# Mutating a minibinder against a Salmonella aminoglycoside-resistance protein

Target, the aminoglycoside-resistance protein of Salmonella enterica I: MAQLLKALRYPLDLWQSTADVQGDEYHIVLTLARIWYTLSTGRFTSKDAAADWLLPQLPEEYAATLRAAQREYLGLEQQDWHILLPAVVRFVDFAKAHIPTQFT

Starting binder: NSKDKDSDKESERELERAIEILRKKSKNPSLVERLVKRVKGDSKNAKEAAEILSLIIAWIFLL

Structure prediction before any mutation:
């Protein structure tokens, strides 16, 4: 657990700008949901299930971004990630501030 | 793990493999290089760096 928690900090610290997320937008959003789920519950889950778990816990601005990523991942809707990129960066900043990173 | 030299060489190979995997999987080469630099700089040795990168690969790119 401690080594895993240490390892998960690195992506959280590195995803800081549009350049860091451009080209991987919905994968990064869904990966953050999976990280959030595991650090909150001690269990593993799929990207889709992690999104379902996280959506009701988010302010609507961030829930909208996560929903868009989930719908793209499921093939239900294609998103214009060029337009959505600032929303993705704000989602990343929100997740970095709220994902639990300590288990002592 | 009492045999430092053999373990160190094996760990360096594991580190190189982890780095290669990250380079193949990521669409952002500068992010990968910043990640590798940070992990190597924070780690005591190649073994620790390889363990951290392998967990990142498993969590970010494989599952």
């Amino acid at each position: 657990m401690a080594q895993l928690l240490k390892a998960l900090r690195y992506p959280l610290d590195l995803w800081q700008s549009t350049a860091d997320v451009q080209g991987d937008e919905y994968h990064i959003v869904l990966t953050l949901a999976r990280i959030w789920y595991t650090l909150s519950t001690g269990r593993f889950t799929s990207k889709d299930a992690a999104a379902d778990w996280l959506l009701p816990q988010l302010p609507e601005e961030y829930a909208a971004t996560l929903r868009a990523a989930q719908r793209e991942y499921l093939g239900l809707e294609q998103q214009d990630w060029h337009i959505l990129l600032p929303a993705v960066v704000r989602f990343v900043d929100f997740a970095k501030a709220h994902i639990p990173t300590q288990f002592t | 793990n009492s045999k430092d030299k053999d373990s160190d060489k094996e760990s360096e190979r594991e580190l190189e493999r982890a780095i290669e995997i990250l380079r193949k999987k990521s669409k952002n080469p500068s992010l990968v290089e910043r990640l590798v630099k940070r992990v190597k700089g924070d780690s005591k040795n190649a073994k620790e760096a390889a363990e951290i990168l392998s967990l990142i690969i498993a969590w970010i790119f494989l599952l």

All structures and binding effects described here come from computation, not from experiment.

## L63T

L63T, at the binder's C-terminus, leaves predicted affinity about the same. Neither the starting binder nor this variant settles into a reliable binding mode, so there are no contacts to compare.

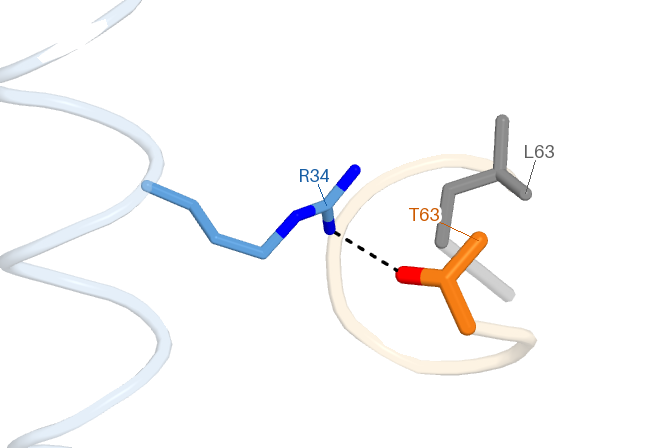
L63T near target Arg34, with the old side chain gray, the new one orange and target residues blue. In every panel, a dashed line is a polar contact in that particular model; the text counts only contacts that most of the models share.

## W59Y

With W59Y, in the binder's third helix, predicted affinity hardly moves. Tyrosine is smaller than tryptophan but still a rigid aromatic, and the complex remains undefined.

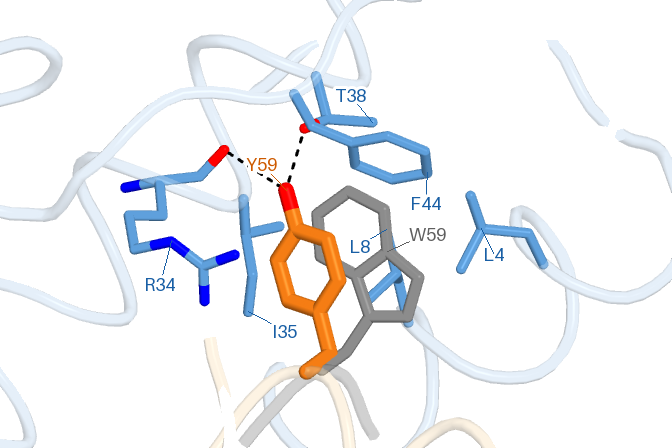
W59Y with target Leu4, Leu8, Arg34 and Ile35.

## N28K + R34F

N28K + R34F makes no real difference to predicted affinity. Adding a charge to the loop before helix 2 and exchanging one in that helix for a ring still yields no dependable complex.

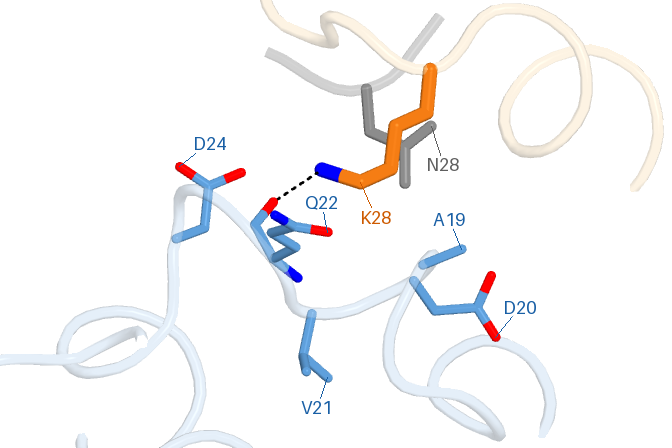
N28K beside target Ala19, Asp20, Gln22 and Asp24.

## W59L + I60T

For W59L + I60T, predicted affinity is essentially unchanged. Both helix 3 side chains shrink, one turning polar, and the binder's placement stays uncertain.

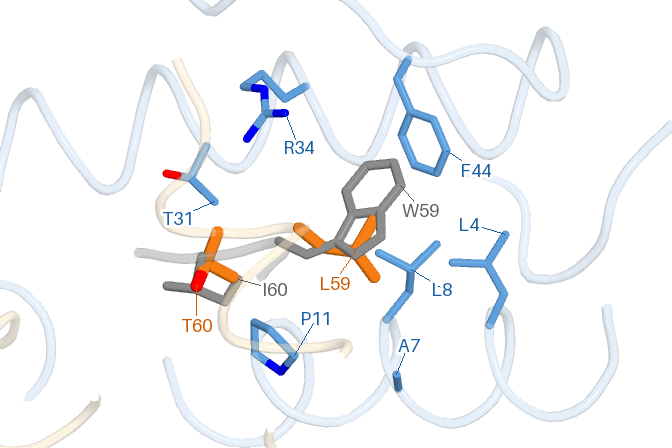
W59L + I60T with target Leu4, Leu8, Pro11 and Thr31.

## W59L

With W59L alone, predicted affinity rises sharply, and this variant becomes the parent sequence. A defined complex appears: binder Leu59 rests against target Leu4 and Leu8, and its backbone hydrogen-bonds to target Thr31 and Arg34. A slimmer, more flexible side chain probably fits where the aromatics could not. The previous variant differs only by I60T, so threonine there evidently cancels the gain.

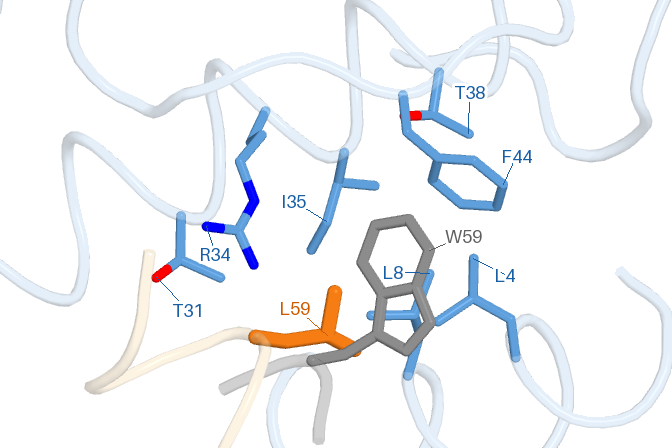
W59L among target Leu4, Leu8, Thr31 and Arg34.

## K27M + N28D

K27M + N28D sends predicted affinity far lower. Binder Asn28 hydrogen-bonds to the backbone of target Ala19, Asp20 and Gln22, whereas aspartate lacks its amide donor and brings a like charge close to Asp20. Binder Met27 only grazes target Asp24, losing lysine's backbone bond to it and its contact with Gly23. Repulsion is a plausible cause, though this pair cannot separate the mutations.

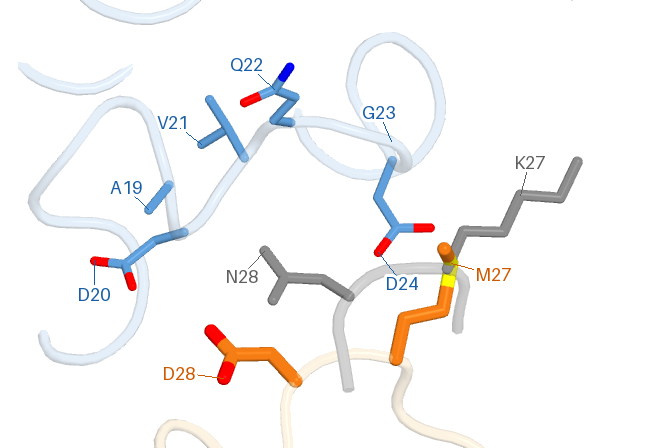
K27M + N28D beside target Asp20, Gln22, Gly23 and Asp24.

## R34W + A58L

Predicted affinity for R34W + A58L is much lower, and no reliable complex remains. In the parent sequence, binder Arg34 forms a salt bridge with target Asp20, and the backbone of binder Ala58 bonds to the target's own Arg34. The lost charge or the added bulk could be responsible.

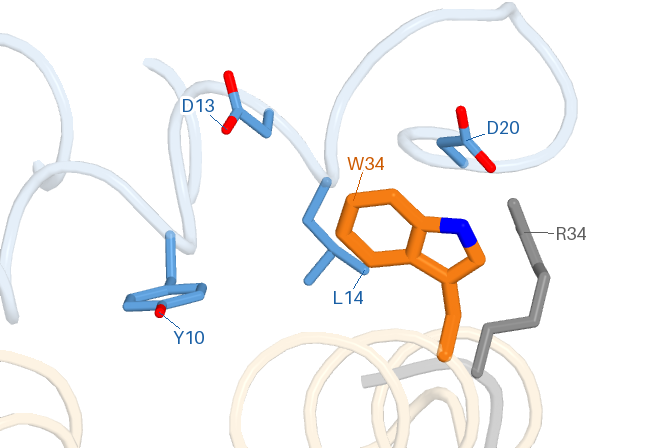
R34W near target Tyr10, Leu14 and Asp20.

## L35P + I60N + L63E

Under L35P + I60N + L63E, predicted affinity falls steeply and the binding mode dissolves. Gone are binder Leu35's contacts with target Tyr10 and Leu14, binder Ile60's contact with target Trp15, and binder Leu63's backbone bond to target Tyr73. Proline may disrupt helix 2, and asparagine, like threonine earlier, may be too polar for position 60.

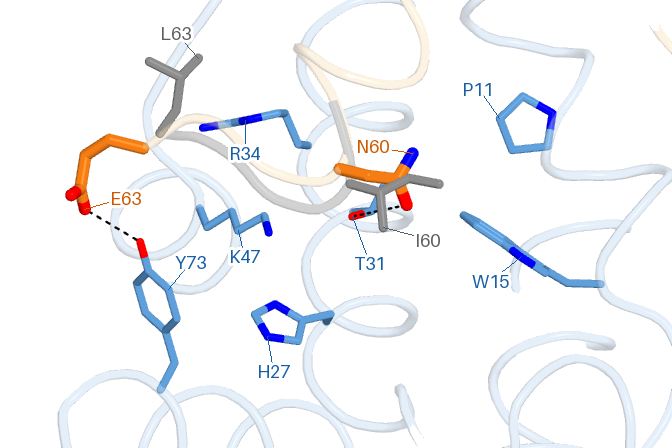
I60N and L63E with target Trp15, His27, Lys47 and Tyr73.

## L31F + L62G

L31F + L62G has higher predicted affinity and becomes the parent sequence. Binder Phe31, in helix 2, keeps leucine's contacts with target Leu14 and Trp15 but not Asp20. In the binder's tail, the backbone bond at position 62 moves from target Arg34 to Lys47, and Leu63 bonds with the backbone of that same lysine. The ring may suit the hydrophobic surface, or glycine may let the tail settle.

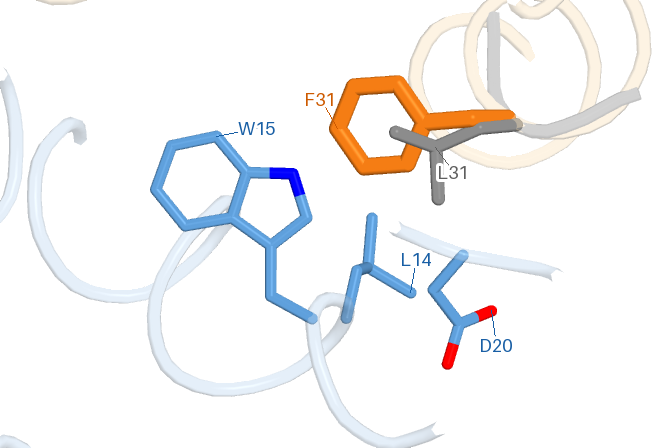
L31F against target Leu14, Trp15 and Asp20.

## N28F

N28F makes predicted affinity fall a long way. The ring lies against target Asp24 and His27 but cannot reproduce asparagine's bonds to the target backbone. Binder Ser26 and Lys27 also lose their bonds to target Asp24, suggesting that Asn28 anchors the whole loop.

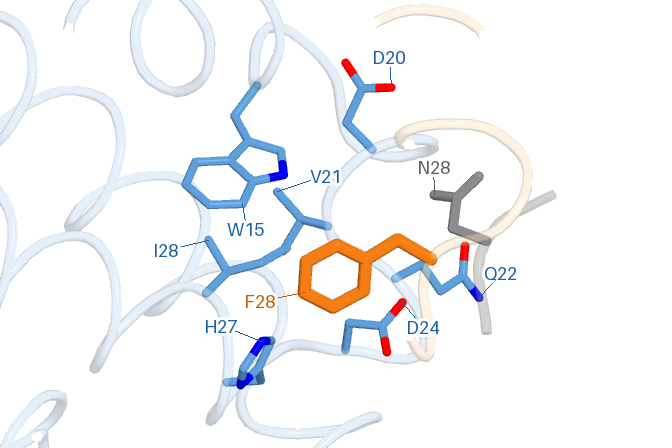
N28F among target Asp20, Gln22, Asp24 and His27.

## S26M + A58Q + L59E

S26M + A58Q + L59E holds predicted affinity roughly level, and the parent sequence stays. Binder Met26 trades a hydrogen bond with target Asp24 for simple contact, and binder Gln58 loses the backbone bond to target Arg34. Binder Glu59 still reaches target Leu8 and gains a salt bridge with that arginine. Gains may offset losses, and position 59 apparently accepts a flexible, charged side chain in this company.

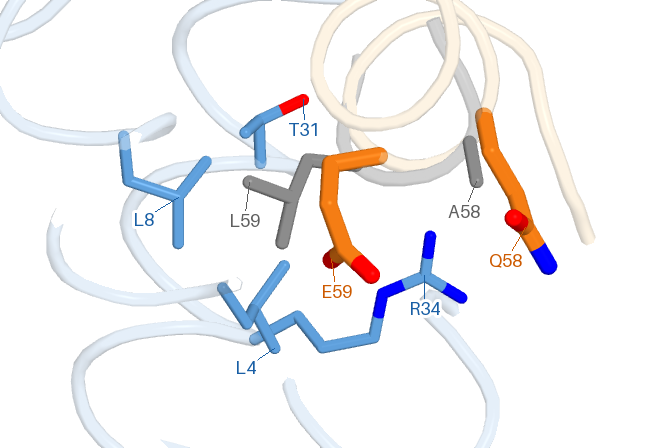
A58Q and L59E with target Leu4, Leu8, Thr31 and Arg34.

## R34Y + F61N

With R34Y + F61N, predicted affinity is far lower and the complex is no longer well defined. The mutations remove binder Arg34's salt bridge to target Asp20 and binder Phe61's contact with target His27. An aromatic at position 34 again accompanies a collapse, but again not alone.

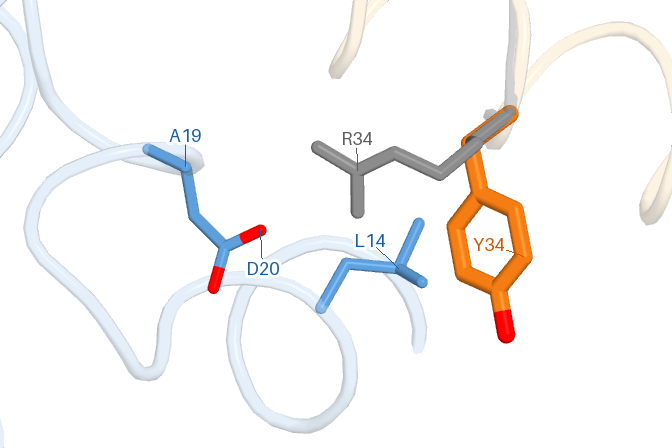
R34Y, overlaid on the parent sequence's complex, near target Leu14, Ala19 and Asp20.

## K27Q + L35F

K27Q + L35F lowers predicted affinity. Binder Gln27 keeps lysine's contacts with target Gly23 and Asp24, and binder Phe35 keeps leucine's with target Tyr10 and Leu14. The contacts do not explain the decline.

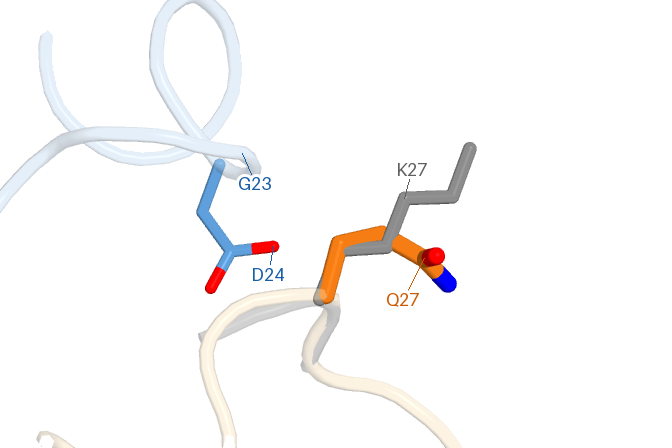
K27Q beside target Gly23 and Asp24.

## S11G + R34K + L63P

Predicted affinity rises with S11G + R34K + L63P, and all three mutations enter the parent sequence. Binder Lys34 preserves the salt bridge to target Asp20 and adds contact with Leu14, which binder Arg38 now touches too. Binder Pro63 bonds through its backbone to target Arg34 instead of Lys47. Position 11, in helix 1, makes no lasting target contact before or after. Closer packing around target Leu14 may help, but no mutation can be credited individually.

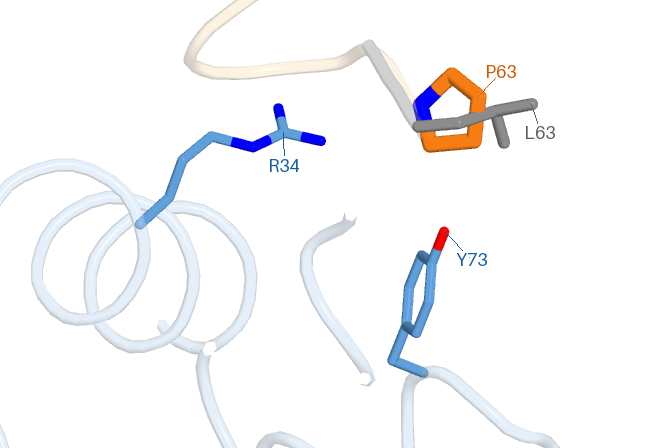
L63P with target Arg34 and Tyr73.

## A58T

After A58T, predicted affinity is about the same, so alanine stays. Binder position 58 bonds to target Arg34 through its backbone, which threonine does as well as alanine.

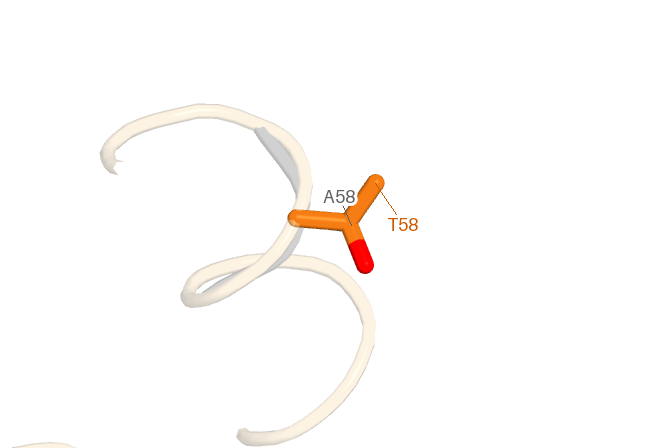
A58T, with no target residue close enough to be drawn.

## K27M + F31Q + K34L

K27M + F31Q + K34L gives much lower predicted affinity. Binder Met27 leaves target Gly23 and Asp24, Gln31 only brushes the surface around target Leu14 and Trp15, and Leu34 loses steady contact, including the salt bridge. Binder Arg38 finds target Asp13 instead of Leu14, but helix 2 seems to have lost much of its hydrophobic grip.

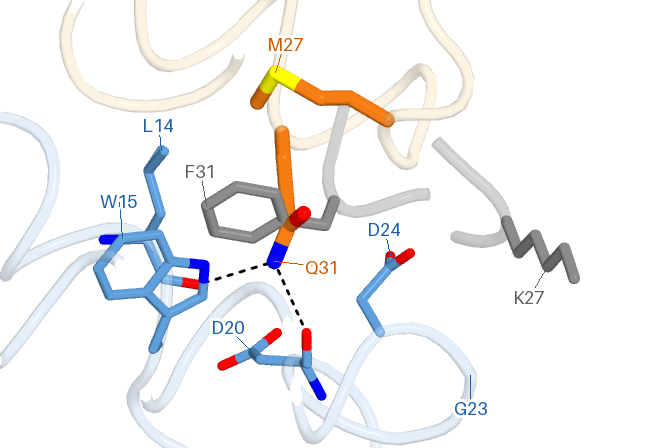
K27M and F31Q with target Leu14, Trp15, Asp20 and Asp24.

## K27M

On its own, K27M leaves predicted affinity steady and is not carried forward. Methionine keeps both the contact with target Gly23 and the backbone bond to Asp24, so lysine's charge seems dispensable. This points to N28D, and to F31Q or K34L, as the likelier causes of the earlier losses involving K27M.

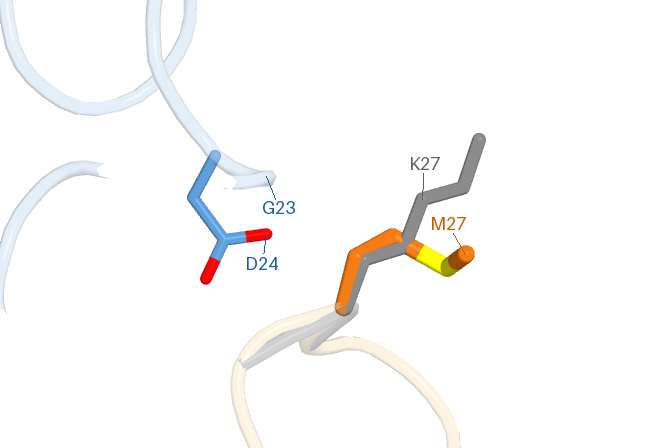
K27M beside target Gly23 and Asp24.

## D4N + F31I + D42E

D4N + F31I + D42E produces little change in predicted affinity and is not adopted. Binder position 4 has no steady target contact, and Glu42 hydrogen-bonds to target Tyr10 as aspartate does. Binder Ile31 keeps target Leu14 and Asp20 but loses Trp15, while helix 3 gains contact with target Gln3. A ring at position 31 therefore appears optional.

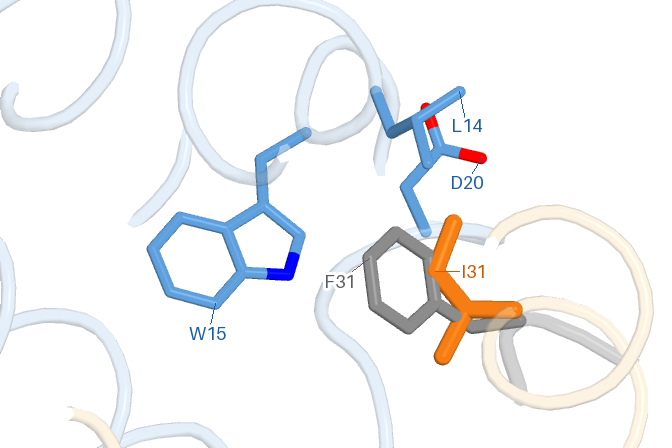
F31I with target Leu14, Trp15 and Asp20.

## S26R + G62D

With S26R + G62D, predicted affinity falls sharply. Binder Arg26 replaces serine's hydrogen bond to target Asp24 with a salt bridge, but binder Lys27 loses its backbone bond to that aspartate. Binder Asp62 keeps glycine's bond to target Arg34 and loses the one to Lys47. A new charge pair may not repay disturbed backbone bonds, though either mutation could be at fault.

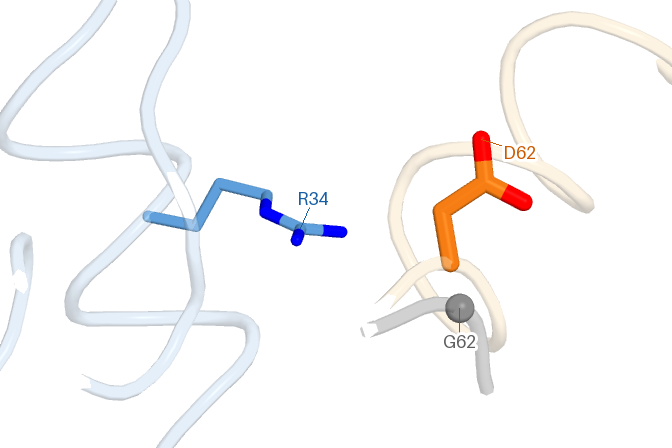
G62D near target Arg34.

## The resulting binder

The best design carries S11G + L31F + R34K + W59L + L62G + L63P. Its predicted affinity is far higher than the starting binder's, and its modelled interface is well defined.

Final binder: NSKDKDSDKEGERELERAIEILRKKSKNPSFVEKLVKRVKGDSKNAKEAAEILSLIIALIFGP

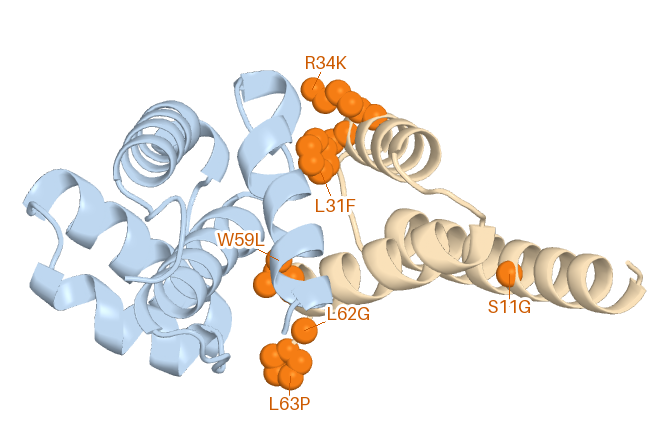
The whole final complex, with the target pale blue, the binder pale orange and side chains that differ from the start as orange spheres.

## What the predictions favor

On helix 3, the predictions favor a flexible, non-aromatic side chain at binder position 59, with leucine nestling against target Leu8, Thr31, Arg34 and Ile35. Next to it, hydrophobic Ile60 meets target Trp15. The binder's backbone from position 58 to the end bonds to target residues including Arg34 and Lys47, with glycine and proline finishing the best design.

On helix 2, they favor hydrophobic residues at binder positions 31 and 35 over target Tyr10, Leu14 and Trp15, and a positive charge at 34 facing target Asp20. In the preceding loop, the amide of binder Asn28 suits the backbone of target Ala19, Asp20 and Gln22, while position 27 is more tolerant.

The clearest things to avoid are tryptophan or tyrosine at binder position 59, threonine at 60, and phenylalanine or probably aspartate at 28. Combined mutations also caution against an uncharged residue at 34, a polar one at 31, proline within helix 2, and pairing arginine at 26 with aspartate at 62.